Engineer: The surface our nanobody covers is a helix near the start of the target chain, the loop before it, and a strand and loop near the far end. The target is UPF0102 protein RAS2_03090 from Planctomycetota, possibly just one domain of it.

Target sequence: MAFWNRKELGDAGESLACKFLKKSGYRILARNFECPVGEIDIICSTDGVIAFVEVKTRVDDSAADPENNIRRDKKRHIERTARCWLAQNGNPPGAYRFDAISIVMPEKGDPVVRHIVDAFRASGG

Starting nanobody: QVQLVESGGGLVQAGGSLRLSCAASGSISDFLIMGWYRQAPGKQRELVAAILIGGSAKYADSVKGRFTLSRDNAKNTVYLQMNSLKPEDTAVYYCNVIEFGSYWGQGTQVTVSS

Predicted structure:
Amino acid sequence: MAFWNRKELGDAGESLACKFLKKSGYRILARNFECPVGEIDIICSTDGVIAFVEVKTRVDDSAADPENNIRRDKKRHIERTARCWLAQNGNPPGAYRFDAISIVMPEKGDPVVRHIVDAFRASGG
Amino acid sequence: QVQLVESGGGLVQAGGSLRLSCAASGSISDFLIMGWYRQAPGKQRELVAAILIGGSAKYADSVKGRFTLSRDNAKNTVYLQMNSLKPEDTAVYYCNVIEFGSYWGQGTQVTVSS
Repeated sequence: MAFWNRKELGDAGESLACKFLKKSGYRILARNFECPVGEIDIICSTDGVIAFVEVKTRVDDSAADPENNIRRDKKRHIERTARCWLAQNGNPPGAYRFDAISIVMPEKGDPVVRHIVDAFRASGG
Repeated sequence: QVQLVESGGGLVQAGGSLRLSCAASGSISDFLIMGWYRQAPGKQRELVAAILIGGSAKYADSVKGRFTLSRDNAKNTVYLQMNSLKPEDTAVYYCNVIEFGSYWGQGTQVTVSS
């Protein structure tokens, strides 16, 4: 039986991720950015780098390797959506990267929050 | 950084009640989740009751109807009222907050004798 309502935990996780990034010196550029090809949870910048951030919340401790849990097809959707945002915002110069924030809230065991910088590379990158 | 101080544990007979308190130092406005975990000897620490920012309290099935979680935001304090205690509730109870990372108190022992 699930302790957490998945939607509530997901919404709280995104709020946590934004607070974490702000406290870490990131400037939030967009939240829940959507275009026809996909969606990105958080877009932010630090030191001239734009980070496209996926927030993943889980209650299952059996898959406790959050660094590489983003599926290949999900990575492609995030990449396409990032290109959409860049085009809509004047194709800003400089580097960009794809990060993940993993929040694991198991019913047994300790909760874990991780920011995985550079969680995957864009294809063609 | 968040420092957490638990109090209110002790020895109680089955059927009795205890009230645990967890006072947080520092800013509580950034808390995502506040709650209580417990750990019996030889077992993993398990979630007992928790509250999300802006949400209602959630409870493990083993404690529903007997335990009530509340908080006083002005005092940065979370309370766990434990009624109808059973020997299987015997554990060290830990306050936990998730804000930037995960913060834990040192724990307070609850022992329920039959």

Analyst: Every structure and binding effect here is inferred by computation rather than observed. Numbering runs sequentially along each chain, with no antibody scheme.

Engineer: Evaluate G to K at position 101, in the binder's CDR3. The starting design has no reliable pose, so the glycine has no contacts to go by.

Analyst: Predicted affinity increases, and this candidate becomes the current lead. K101 rests against target D110, where a positive side chain plausibly suits the acidic loop.

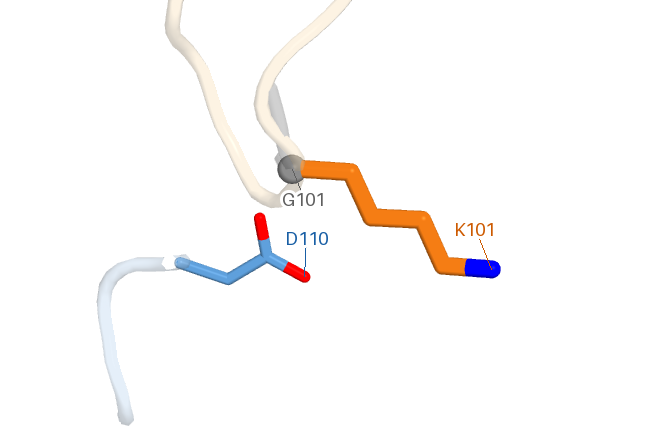
G to K at position 101 near target D110, with the old binder overlaid on the new pose; old side chains are gray, new ones orange and target residues blue. Each close-up shows one of several predicted models, with close polar atoms joined by dashes; the description keeps to bonds found in a majority of the models.

Engineer: Do L to I at position 32 and M to V at position 34, in CDR1, enhance affinity? L32 contacts target A12, L16 and M105; M34 has no steady partner.

Analyst: Yes, greatly, in the prediction, and both enter the current lead. I32 lies along the target helix at A12, S15, L16 and K19, while V34 makes no stable contact. Isoleucine may fit the helix better, but either mutation could be responsible.

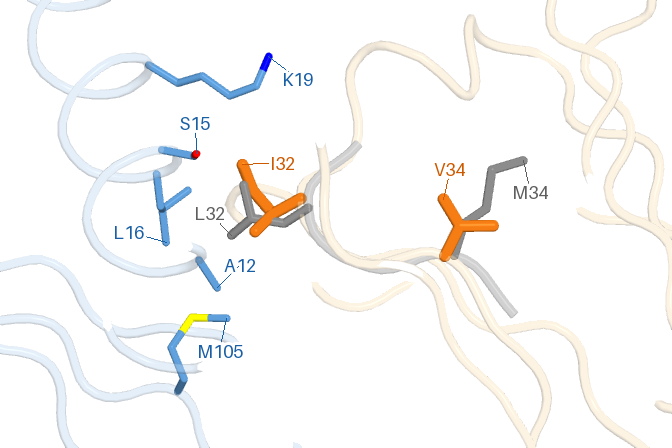
L to I at position 32 and M to V at position 34, with target A12, S15, L16, K19 and M105.

Engineer: Does L to W at position 52 help or hurt? This CDR2 leucine sits against target W4, E8 and A12.

Analyst: It hurts predicted binding badly. W52 keeps target W4 and reaches D11 but loses E8 and A12, suggesting the ring is too large for leucine's place.

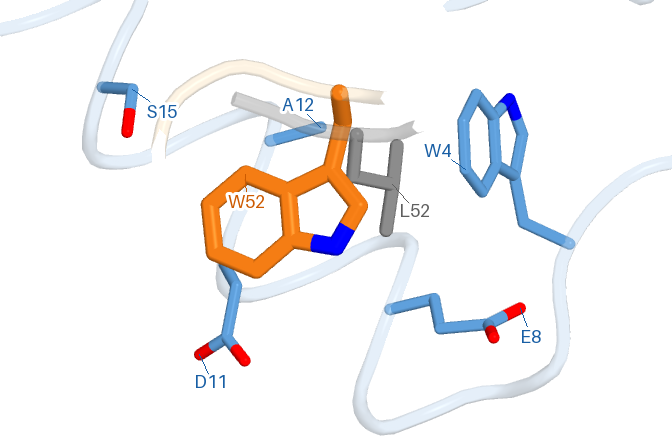
L to W at position 52, with target W4, E8, D11, A12 and S15.

Engineer: Do A to M at position 50 and E to G at position 99 undermine the current lead? A50 touches target W4; E99 lies against target K19 and forms a salt bridge with it.

Analyst: Yes, severely, as modelled. M50 adds target F3, but G99 only grazes L16 and P111. Binder D30 also loses its backbone hydrogen bond to target K19, and binder K58 its packing with W4. The missing charge pair and crowding at 50 are both plausible causes.

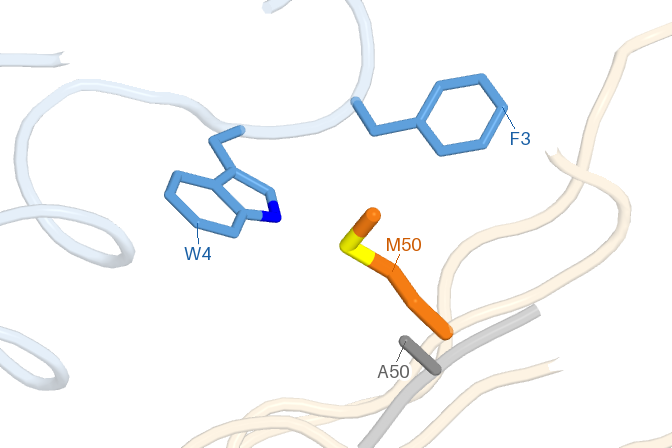
A to M at position 50, with target F3 and W4.

Engineer: Does I to W at position 53 impair binding? The isoleucine only brushes target S15 and K19.

Analyst: Yes, predicted binding is impaired. W53 skims target S15 and R31, so the added bulk finds little to hold. These faint contacts don't explain the decline.

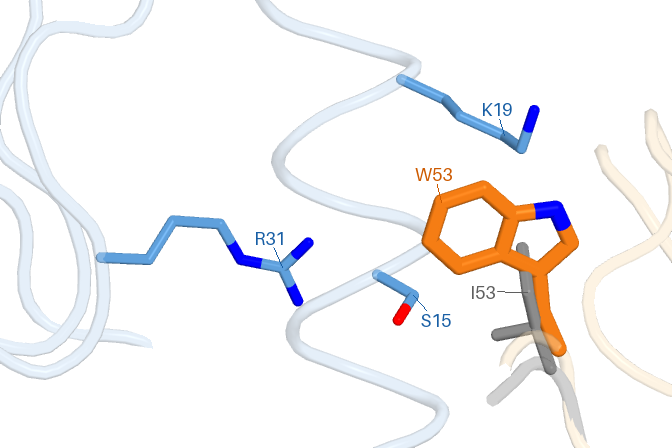
I to W at position 53, with target S15, K19 and R31.

Engineer: Evaluate K to I at position 58 with K to Y at position 101. K58 contacts target F3, W4 and E8, with a hydrogen bond to the F3 backbone and a salt bridge to E8. K101 meets target D110.

Analyst: Computed affinity drops sharply. I58 retains only W4, and Y101 has no lasting partner. The pose shifts: binder R45 and L47 engage the target's far loop, but binder E99 leaves K19. Removing two positive charges facing acidic residues is a likely cost.

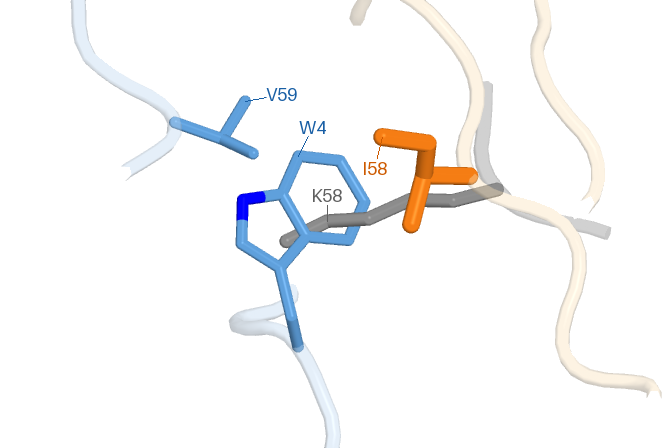
K to I at position 58, with target W4 and V59 and the old binder overlaid on the new pose.

Engineer: Is affinity enhanced by D to Y at position 30 plus A to F at position 50? D30 has that backbone hydrogen bond to target K19, and A50 touches target W4.

Analyst: No, it is predicted to be much diminished, and no dependable pose emerges. A ring at 50 might collide with W4, though this pair cannot show which mutation matters.

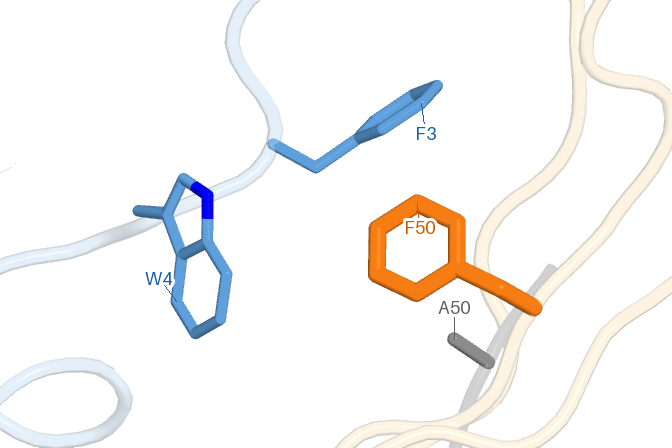
A to F at position 50, with target F3 and W4.

Engineer: Do I to F at position 33 and K to S at position 58 help or hurt? I33 leans on target W4, and K58 holds F3, W4 and E8.

Analyst: They hurt considerably in the model. F33 still meets W4. S58 keeps F3 and its hydrogen bond but loses W4 and the E8 salt bridge. Binder I32 gives up much of the helix, although binder D30 gains a salt bridge to K19. Serine's shorter, uncharged side chain may be part of the problem.

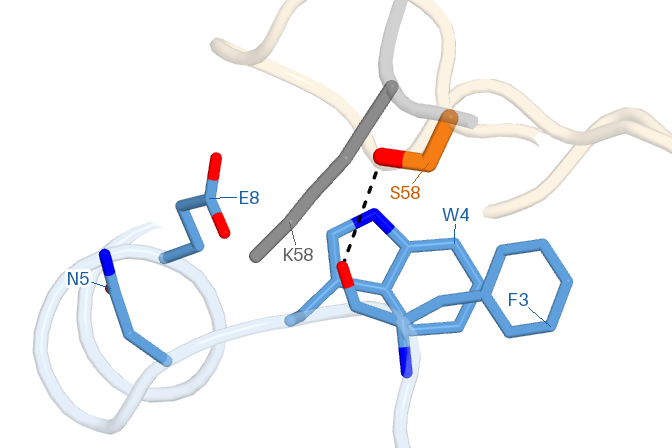
K to S at position 58, with target F3, W4, N5 and E8.

Engineer: Do I to W at position 98 and F to V at position 100 undermine the current lead? I98 contacts target P111; F100 spans target L16, K19, F20 and K23.

Analyst: Yes, predicted binding falls steeply, and the binder cannot be placed reliably. Valine may be too small for that helical patch, or tryptophan too large beside P111.

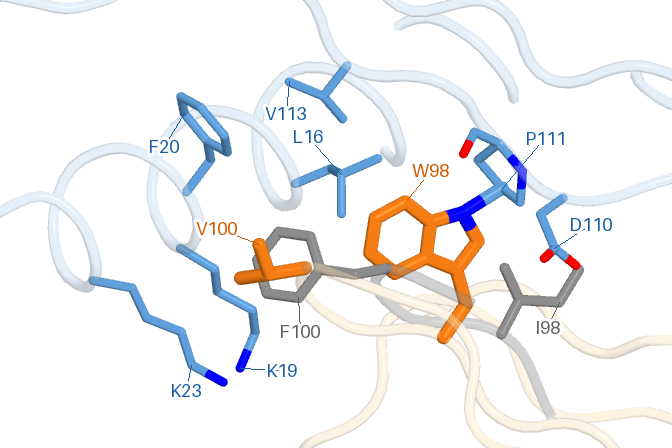
I to W at position 98 and F to V at position 100, with target L16, K19, F20, K23, D110, P111 and V113.

Engineer: Do K to G at position 58 and E to A at position 99 impair binding? Their salt bridges go to target E8 and K19, respectively.

Analyst: Yes, binding is expected to weaken. G58 hardly reaches target F3 and W4, and A99 just grazes L16. The pose moves, and binder R45 pairs with target D110, while binder I33 loses W4 and F100 loses L16 and K19. The two bridges probably help position the binder.

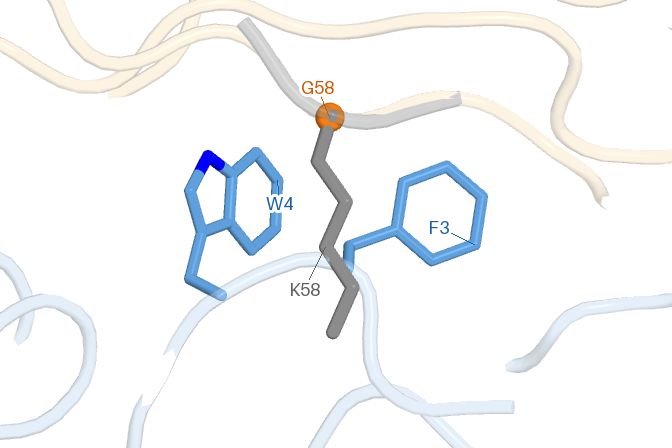
K to G at position 58, with target F3 and W4 and the old binder overlaid on the new pose.

Engineer: Evaluate L to F at position 52, where leucine contacts target W4, E8 and A12.

Analyst: Predicted affinity decreases greatly, even though binder D30 gains a salt bridge to target K19. F52 keeps W4 and E8 but loses A12. As with tryptophan, a rigid ring seems to fit poorly.

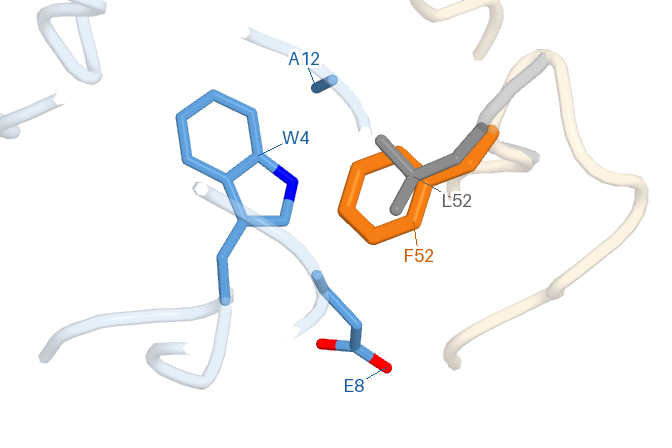
L to F at position 52, with target W4, E8 and A12.

Engineer: Do I to V at position 32 and L to M at position 52 enhance affinity? I32 covers target A12, S15, L16 and K19; L52 covers W4, E8 and A12.

Analyst: No, computed affinity is diminished. M52 preserves leucine's partners, while V32 loses S15 and K19. That points toward the shorter valine, without clearing methionine.

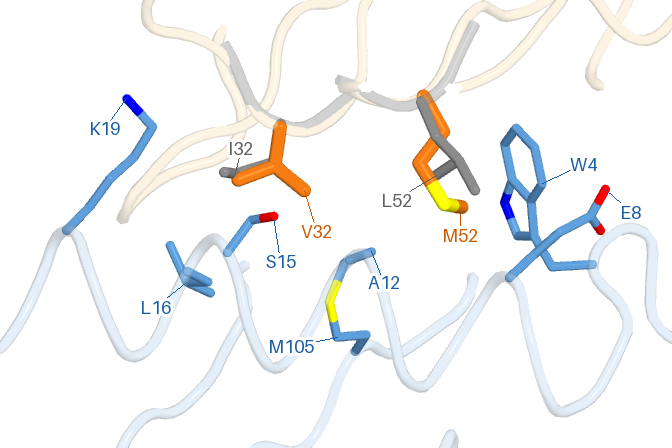
I to V at position 32 and L to M at position 52, with target W4, E8, A12, S15, L16, K19 and M105.

Engineer: Do F to E at position 100 and K to N at position 101 help or hurt? F100 lies across target L16, K19, F20 and K23, and K101 against D110.

Analyst: They hurt heavily, by prediction. E100 keeps only K23, now with a salt bridge, and N101 finds no steady partner. One charge pair apparently cannot replace the hydrophobic cover and the D110 contact together.

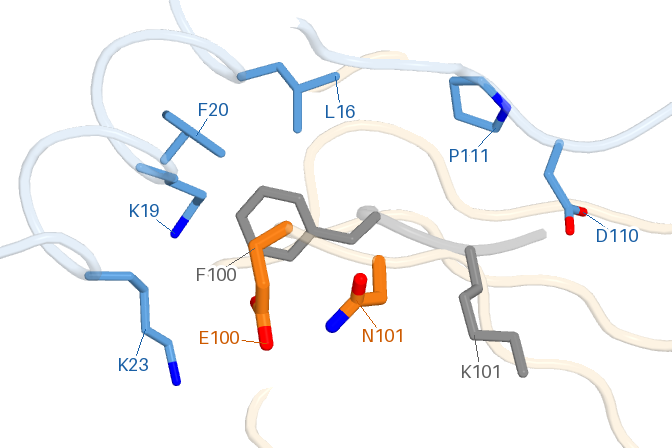
F to E at position 100 and K to N at position 101, with target L16, K19, F20, K23, D110 and P111.

Engineer: Does A to Y at position 50, beside target W4, undermine the current lead?

Analyst: Yes, modelled binding is far weaker, with no trustworthy pose. This mutation stands alone, and together with the methionine and phenylalanine candidates it suggests there is little room here.

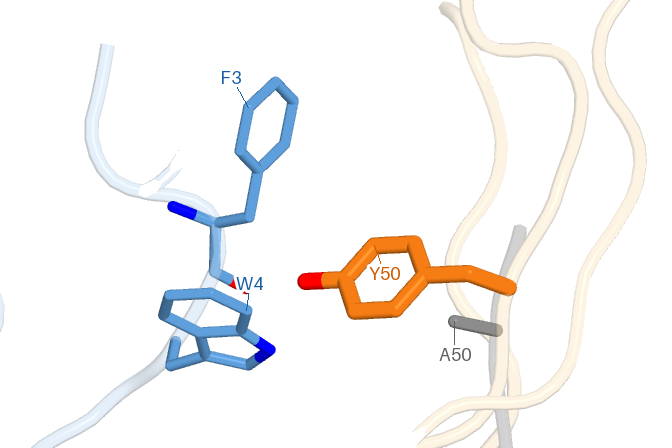
A to Y at position 50, with target F3 and W4.

Engineer: Do Y to M at position 59 and E to D at position 99 impair binding? Y59 brushes target F3, and E99 has its packing and salt bridge with target K19.

Analyst: No, they improve predicted binding, and both join the current lead. M59 remains only lightly in touch with F3, and D99 keeps the bridge without the packing. The shorter acid may hold the charge pair more firmly, but the contacts don't explain the gain or separate the mutations.

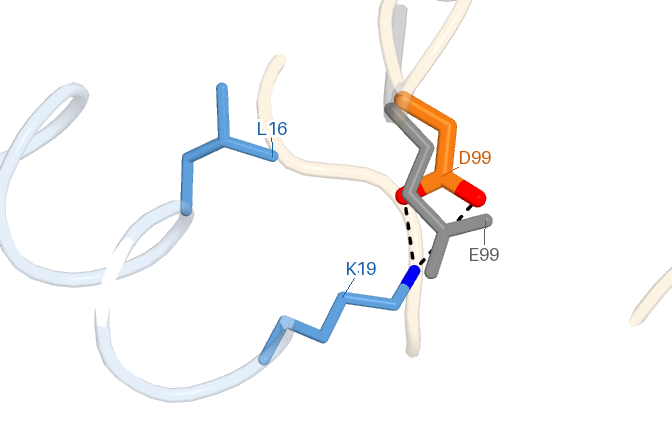
E to D at position 99, with target L16 and K19.

Engineer: Evaluate I to V at position 32 with D to Y at position 99. I32 contacts target A12, S15, L16 and K19, and D99 bridges to K19.

Analyst: Predicted affinity decreases sharply. V32 loses S15, and Y99 rests on K19 without a salt bridge. Binder A50 gains target F3 and binder L52 picks up A12, but these seem unable to offset the lost charge and smaller side chain.

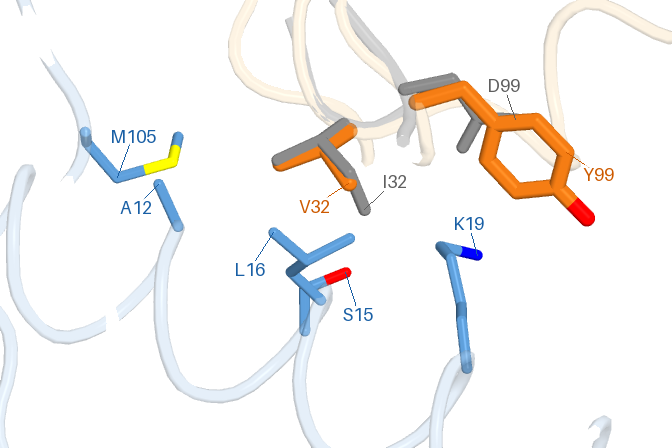
I to V at position 32 and D to Y at position 99, with target A12, S15, L16, K19 and M105.

Engineer: Which design comes out best, and what does this target want?

Analyst: The one carrying I32, V34, M59, D99 and K101. It is predicted to bind far better than the start, with moderate confidence in its interface.

Final sequence: QVQLVESGGGLVQAGGSLRLSCAASGSISDFIIVGWYRQAPGKQRELVAAILIGGSAKMADSVKGRFTLSRDNAKNTVYLQMNSLKPEDTAVYYCNVIDFKSYWGQGTQVTVSS

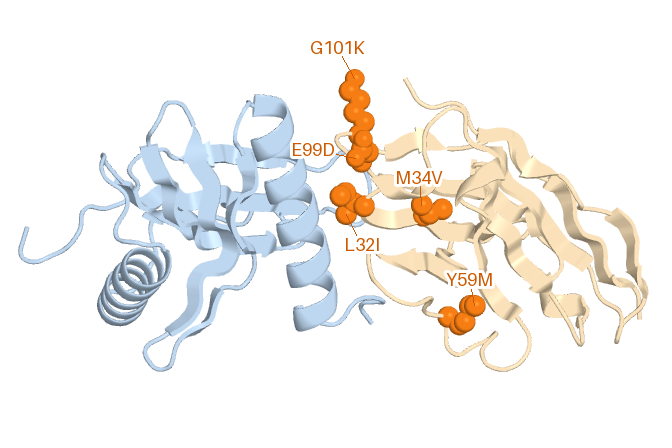
The whole final complex, with the target pale blue, the binder pale orange and side chains that differ from the start as orange spheres.

Analyst: The predictions favor hydrophobic cover on the target helix from binder I32 and F100, with I98 against target P111. Around target F3 and W4, they favor the binder's aliphatic I33, L47, A50 and L52. They also favor complementary charges: lysine at 58 for target E8, an acid at 99 for K19, and lysine at 101 beside D110. Backbone hydrogen bonds from binder D30 to target K19 and binder S102 to target D110 complete the interface.

The clearest things to avoid are aromatic rings at binder positions 50 and 52, and tryptophan at 53. Shrinking 32, replacing F100 or removing those charges also looks unfavorable, though that evidence comes from paired mutations.